User: How can a small helical binder cover a site where greasy side chains lie among charged groups and exposed backbone, without leaving polar atoms short of partners? The target is a bacterial acyl-CoA thioesterase.

Target: MENYKLVLPEHLNHYGYLFGGNLLKWIDEMGYIAVTLDYPGCNFVTVAMDKIVFRKSIKKGTILCFETVKNREGQTSVEYTVNAYKDSIDTGEREMVFTTQITFVCLDKNGNKKKLSKDRSASEVSDDATDLNQ

Starting minibinder: GLSEEEEDEAIQKLFQKQAKQFNKFLKSNYKEVSKSGDIELAKKRQNEFREMFNKEFDKFFKSLQ

This is the structural model for those sequences.
């Protein structure tokens, strides 16, 4: 899943650098969008952001591409890799500026772990030839 | 006076520190949700924690002046 964010002046400090809290917010949102679309009917809470690497500071006018890819699925938890890339307008090449592994847990309304719903992303694509009803 | 490269390195170090603190907070916040059942309060606490990082970042940049 890919999503884009344009870095605007409101996201920056007075010296033109993106706030770290704003970047972490976007990472959480990108993961939350992916996990919520993949597993409808869950109440997700973020429980970890592991292996965070910041590679480069981010300035005004940057277009960030967020790539969110599922790594691992447990019974009540899902882990995604979220990568942020800065696109180079001059070369068309991407530079990775951030990466992390973010984990969500499905909870019921009482805060207890709830088994994940069926992964919606795995169903009904054109290679629905899984054919495994045996 | 820092160069752009020196500022970038300083920012990266601050963000790495903030990221470690945030991960520690996320584990604690999840334990609290498990007790209270209040998922919305947990999300609110996450936002407040990230806002604290933004205030820290502002102070950090003032110290570079």
């Amino acid at each position: 899943m890919e999503n884009y964010k344009l870095v605007l002046p409101e996201h920056l400090n007075h010296y033109g650098y993106l706030f770290g809290g704003n970047l972490l917010k976007w990472i959480d949102e990108m993961g939350y969008i992916a996990v919520t679309l993949d597993y409808p009917g869950c109440n997700f809470v973020t429980v970890a952001m592991d292996k965070i690497v910041f590679r480069k500071s981010i300035k005004k006018g940057t277009i960030l591409c967020f790539e969110t890819v599922k790594n691992r699925e447990g019974q009540t938890s899902v882990e995604y890799t979220v990568n942020a890339y800065k696109d180079s307008i001059d070369t068309g090449e991407r530079e990775m500026v951030f990466t992390t592994q973010i984990t969500f847990v499905c909870l019921d309304k009482n805060g207890n772990k709830k088994k994940l719903s069926k992964d919606r992303s795995a169903s009904e694509v054109s290679d629905d030839a899984t054919d495994l009803n045996q | 006076g820092l160069s752009e490269e020196e500022e970038d390195e300083a920012i990266q170090k601050l963000f790495q520190k903030q990221a470690k603190q945030f991960n520690k907070f996320l584990k604690s916040n999840y334990k609290e949700v498990s007790k209270s059942g209040d998922i919305e309060l947990a999300k609110k606490r996450q936002n407040e924690f990230r806002e604290m990082f933004n205030k820290e970042f502002d102070k950090f940049f003032k110290s570079l002046q």

Model: Its two helices have to balance burying nonpolar surface against the cost of stripping water from polar groups. Every structure and change in binding here is predicted, not measured.

User: Predict the effect of A19M/Q65N on complex formation.

Model: It is predicted to be disfavoured. In the binder's first helix, Met19 reaches beyond target Ile52 to Leu24 and Met49, while terminal Asn65 stays against target Tyr15. Binder Leu26 loses target Met49, which may reflect crowding, but neither replacement is tested alone.

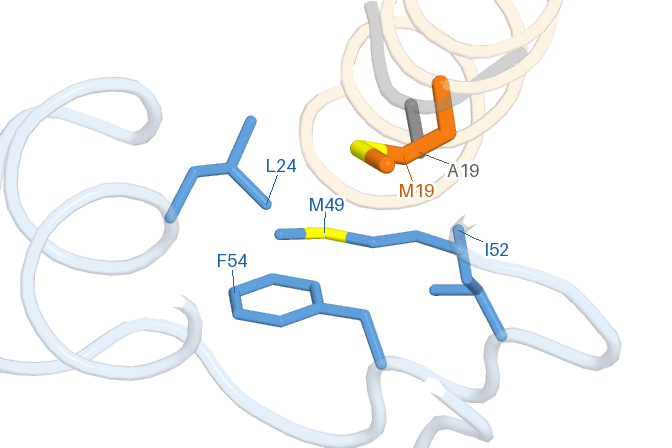
A19M beside target Leu24, Met49 and Ile52, with the old side chain gray, the new one orange and target residues blue. Only one of the repeated predictions is pictured each time, with dashes for its possible hydrogen bonds; the text counts only contacts that most of the models share.

User: Would I11V help or hurt the interaction?

Model: Neither, really, by prediction. The smaller valine still meets target Tyr17 and Ser57, so the extra carbon seems dispensable. The start remains the running best.

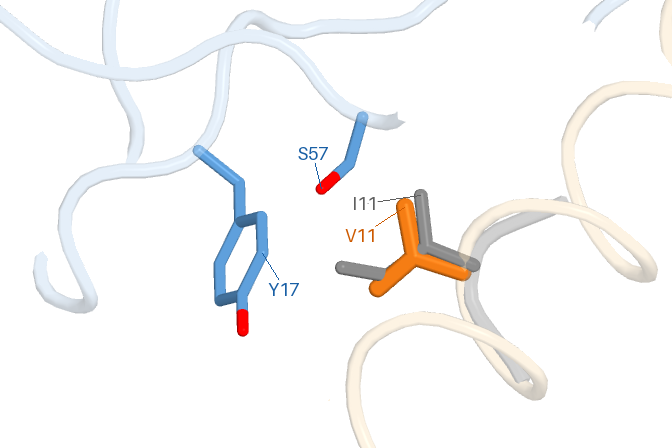
I11V beside target Tyr17 and Ser57.

User: Is D8I/F15S expected to keep, gain or lose binding?

Model: It is expected to lose binding. Isoleucine cannot make binder Asp8's hydrogen bonds to target Ser57. Binder Phe15 lies against target Gly20 and Phe54, whereas serine reaches only Phe54. Either loss could matter.

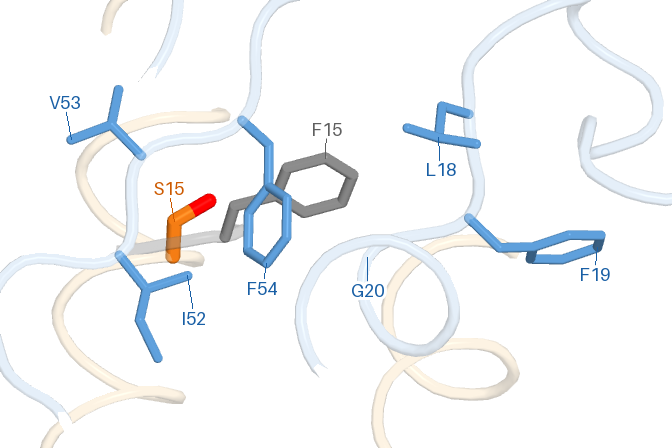
F15S near target Gly20 and Phe54.

User: Should I prioritize F15V/N23V?

Model: No; predicted binding falls. Binder Val15 also misses target Gly20. Binder Val23 still touches target Met49 but lacks asparagine's hydrogen bonds to the Met49 backbone and Asp50.

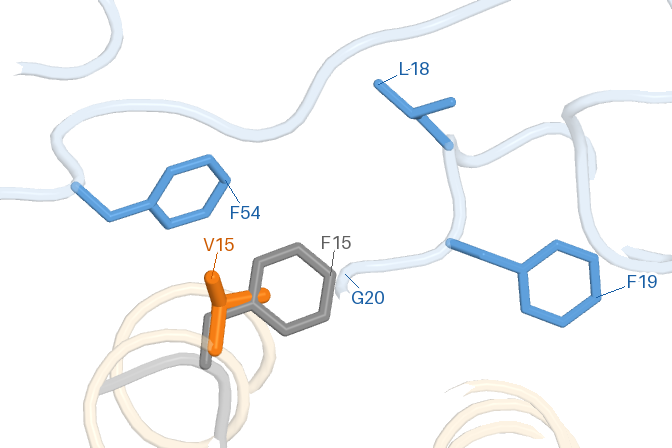
F15V near target Gly20 and Phe54.

User: True or false: F15D changes binding very little.

Model: False; predicted binding deteriorates. Aspartate keeps target Phe54 but loses Gly20. This round isolates binder position 15, and suggests that a small charged group is a poor substitute for a ring on this nonpolar patch.

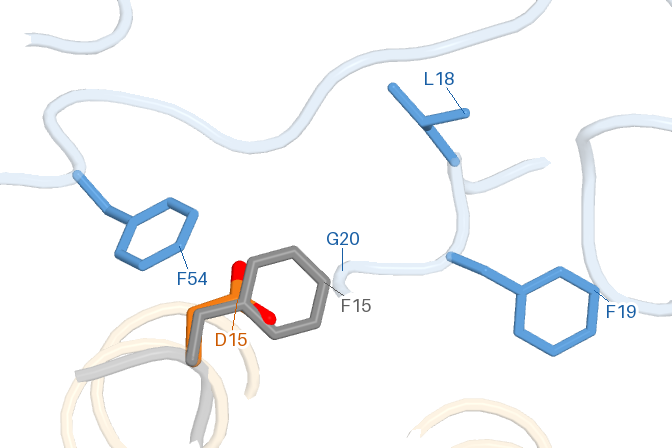
F15D near target Gly20 and Phe54.

User: Can D8H/K43T/D58Q out-bind the running best?

Model: No, it is predicted to fall short. Binder His8 still hydrogen-bonds to target Ser57, but no longer to its backbone. In the second helix, Thr43 gives up lysine's glancing contact with target Tyr32 and Phe44, while Gln58 stays on target Phe19. Their effects cannot be separated.

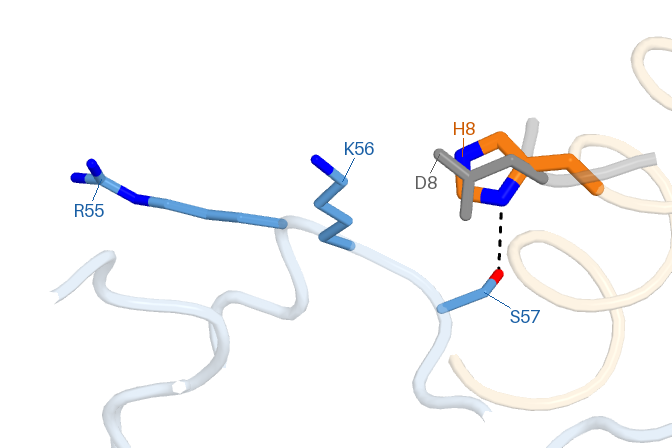
D8H beside target Lys56 and Ser57.

User: What does R50K/Q65M do to complex formation?

Model: The prediction is unfavourable. Binder Lys50 keeps target Leu24 and Lys25, loses Gly21 and gains a salt bridge to Asp28, while binder Met65 remains against target Tyr15. A new charge pair does not guarantee a net gain.

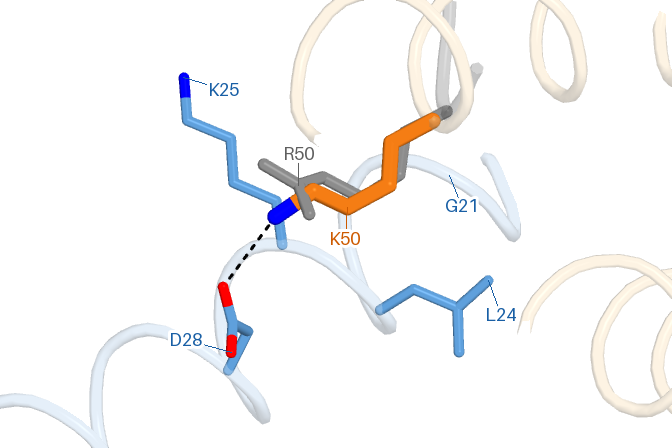
R50K among target Gly21, Leu24, Lys25 and Asp28.

User: Would N23F/L26M/F61L help or hurt?

Model: Hurt, as modelled. Binder Phe23 rests against target Asp50 without asparagine's hydrogen bonds. Binder Met26 loses target Ala48 and Met49, and binder Leu61 loses target Asn13 and Tyr17. Each replacement gives something up, so no single cause stands out.

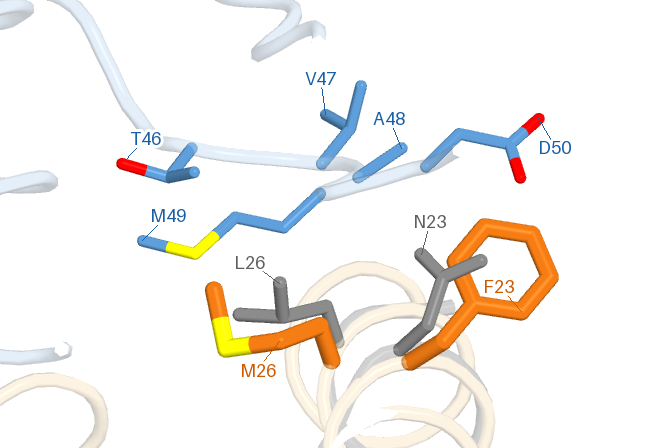
L26M and N23F along the target strand from Thr46 to Asp50.

User: Should I expect F15P/Y30F/N54L to keep, gain or lose binding?

Model: Expect a large loss. The binder cannot be placed reliably, so its new contacts are unknown. Proline may disrupt the first helix, and leucine cannot reproduce binder Asn54's hydrogen bonds to target Asn22 and the Gly21 backbone. Binder Tyr30, previously against target Val47 and Val105, loses its hydroxyl.

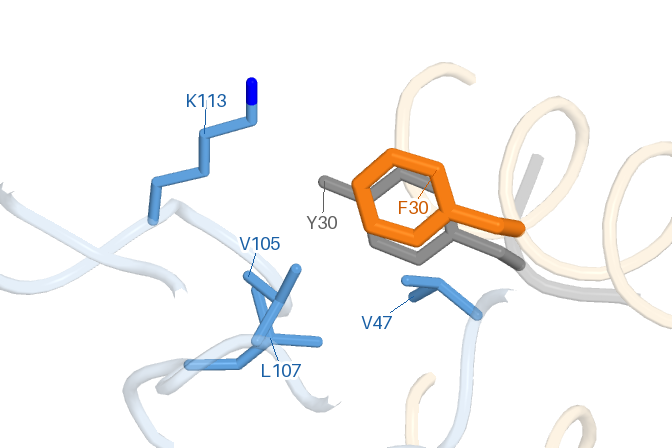
Y30F with target Val47, Val105, Leu107 and Lys113.

User: Is E4Q/F57E worth prioritizing?

Model: Not particularly; predicted binding is about unchanged, and the start stays the running best. Binder Gln4 turns a salt bridge with target Lys59 into a hydrogen bond. Binder Glu57 loses target Tyr17, keeps Phe19, and hydrogen-bonds to Asn13 and the Gly20 backbone. The effects may cancel, or both may be small.

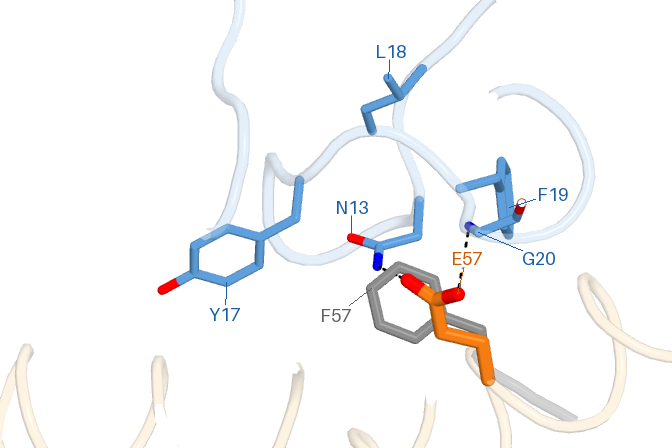
F57E among target Asn13, Tyr17, Phe19 and Gly20.

User: True or false: E4P/F15Y/G37Y makes little difference to binding.

Model: False; computed binding worsens. Binder Pro4 loses the salt bridge to target Lys59. Binder Tyr15 adds contacts, including a hydrogen bond to target Leu18's backbone, and Tyr37 in the binder's loop meets target Asn110. The added contacts bring no net benefit, though tyrosine is not necessarily to blame.

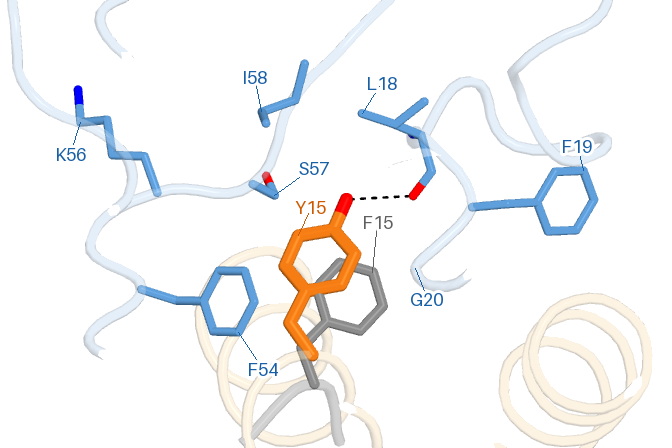
F15Y among target Leu18, Gly20, Phe54 and Ser57.

User: Can L26R out-bind the running best?

Model: No, it falls short in the prediction. Like leucine, arginine lies along target Thr46 to Met49, but it probably pays for bringing a charge onto a largely nonpolar stretch. Farther away, binder Glu4, Glu7 and Asp8 also lose polar contacts.

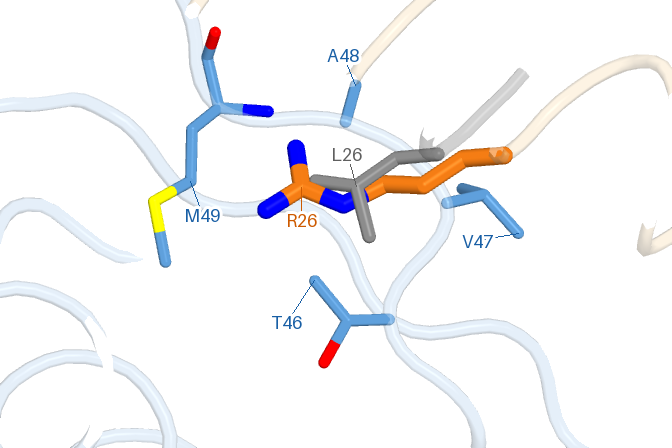
L26R along target Thr46, Val47, Ala48 and Met49.

User: Predict how Q12V affects complex formation.

Model: It is predicted to be favoured, and this becomes the running best. Binder Gln12 touches target Arg55 and hydrogen-bonds to its backbone; valine instead nestles against target Phe54 and Lys56. Covering the ring and lysine's carbon chain is plausibly worth more than a hydrogen bond that water could supply.

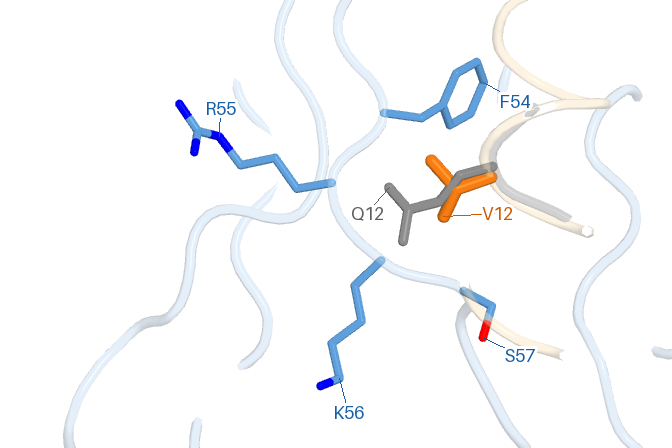
Q12V beside target Phe54, Arg55 and Lys56.

User: Would adding E7R/F61Y help or hurt?

Model: It is predicted to hurt. Binder Arg7 only grazes target Tyr17, to which glutamate hydrogen-bonds. Binder Tyr61 keeps phenylalanine's partners, target Tyr15 and Tyr17. That hints at position 7 without isolating it.

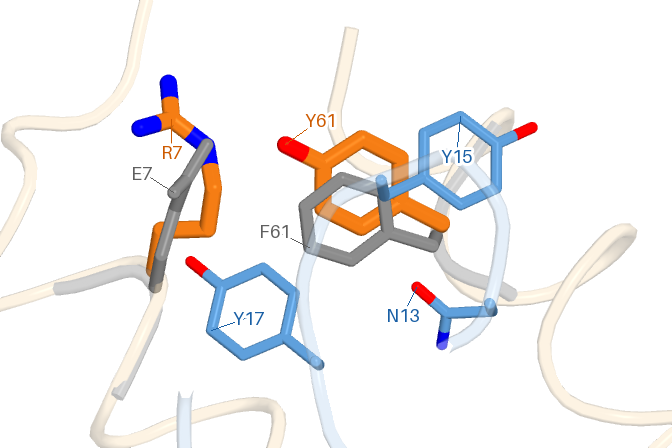
F61Y and E7R near target Asn13, Tyr15 and Tyr17.

User: Is I11M/F61V likely to keep, gain or lose binding?

Model: Lose it, by prediction. Binder Met11 keeps target Tyr17 but loses Ser57, and binder Val61 reaches only target Tyr15. Thinner coverage of these loops may outweigh the contacts that binder Phe15 gains.

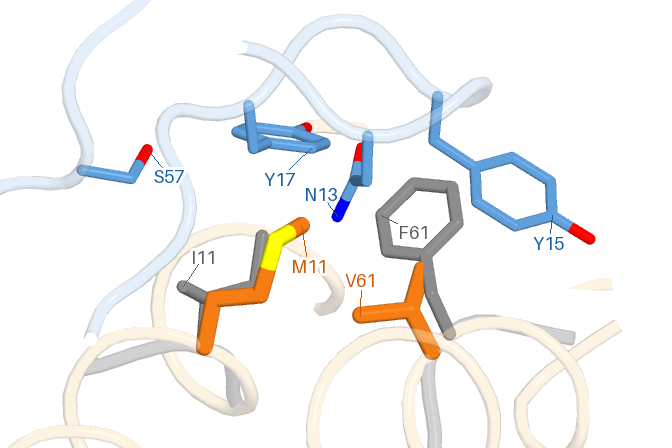
F61V and I11M near target Tyr15, Tyr17 and Ser57.

User: Should I prioritize R50L/F61M?

Model: Yes; predicted binding rises, and both replacements join Q12V in the running best. Binder Leu50 covers target Gly21, Leu24 and Lys25 as arginine does, and binder Met61 keeps target Tyr15 and Tyr17. These unchanged partners do not explain the gain. Removing a positive charge beside target Lys25 might help, but neither replacement is isolated.

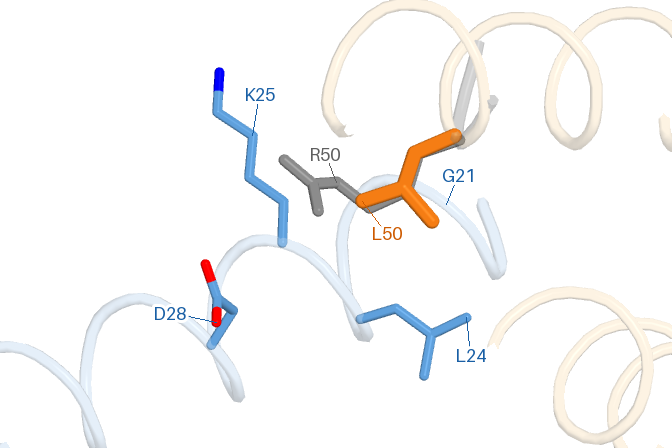
R50L among target Gly21, Leu24, Lys25 and Asp28.

User: True or false: S34E/F57E/K62E changes binding very little.

Model: False; predicted binding improves, and all three are carried forward. Binder Glu57 again trades target Tyr17 for hydrogen bonds to Asn13 and the Gly20 backbone. Binder Glu34 and Glu62 merely brush target Lys113 and Tyr15, respectively, though their charges could act at a distance. Since F57E only ties when paired with E4Q on the starting design, it cannot take sole credit.

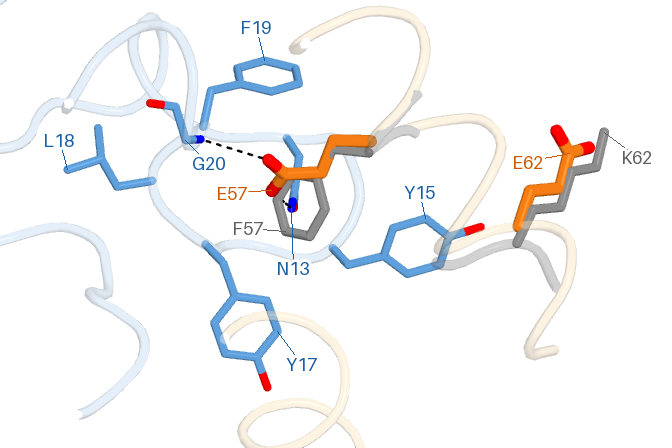
F57E and K62E near target Asn13, Tyr15, Phe19 and Gly20.

User: Can Q46K out-bind the running best?

Model: No, it is predicted to tie, and is not kept. Binder Gln46's hydrogen bond to target Asp28 becomes a salt bridge, whose attraction may be offset by the cost of shedding water.

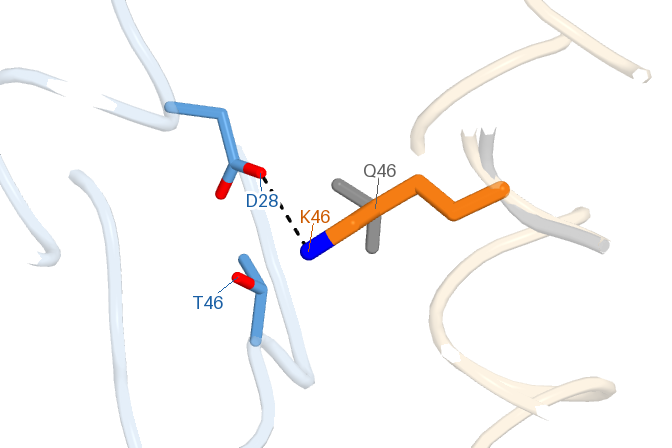
Q46K on the binder near target Asp28 and Thr46.

User: Which design is best overall, and what does this target want?

Model: The best carries Q12V/S34E/R50L/F57E/F61M/K62E. It is predicted to bind far better than the start, with a confidently modelled interface.

Its sequence: GLSEEEEDEAIVKLFQKQAKQFNKFLKSNYKEVEKSGDIELAKKRQNEFLEMFNKEEDKFMESLQ

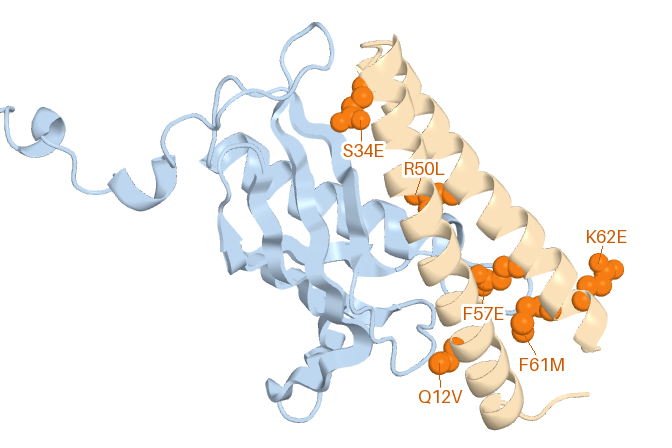
The whole final complex, with the target pale blue, the binder pale orange and side chains that differ from the start as orange spheres.

The predictions favour a nonpolar face on the binder's first helix: Val12 against target Phe54 and Lys56, Phe15 among target Gly20, Leu23, Leu24, Phe54 and Phe98, and Leu26 along target Thr46 to Ala48. Single replacements support these three choices, and show that position 11 accepts isoleucine or valine.

Around that face, they favour hydrogen-bonding side chains: binder Glu7 for target Tyr17, binder Asp8 for target Ser57, binder Asn23 for target Met49 and Asp50, and binder Asn54 for target Gly21 and Asn22. The best design also has leucine at 50, methionine at 61 and glutamates at 34, 57 and 62. All these preferences come from combined replacements, so they are less certain.

The predictions argue against aspartate at binder position 15 and arginine at 26 and, more tentatively, against small residues or proline at 15 and leucine or valine at 61. Neither variant that adds a salt bridge to target Asp28 improves predicted binding.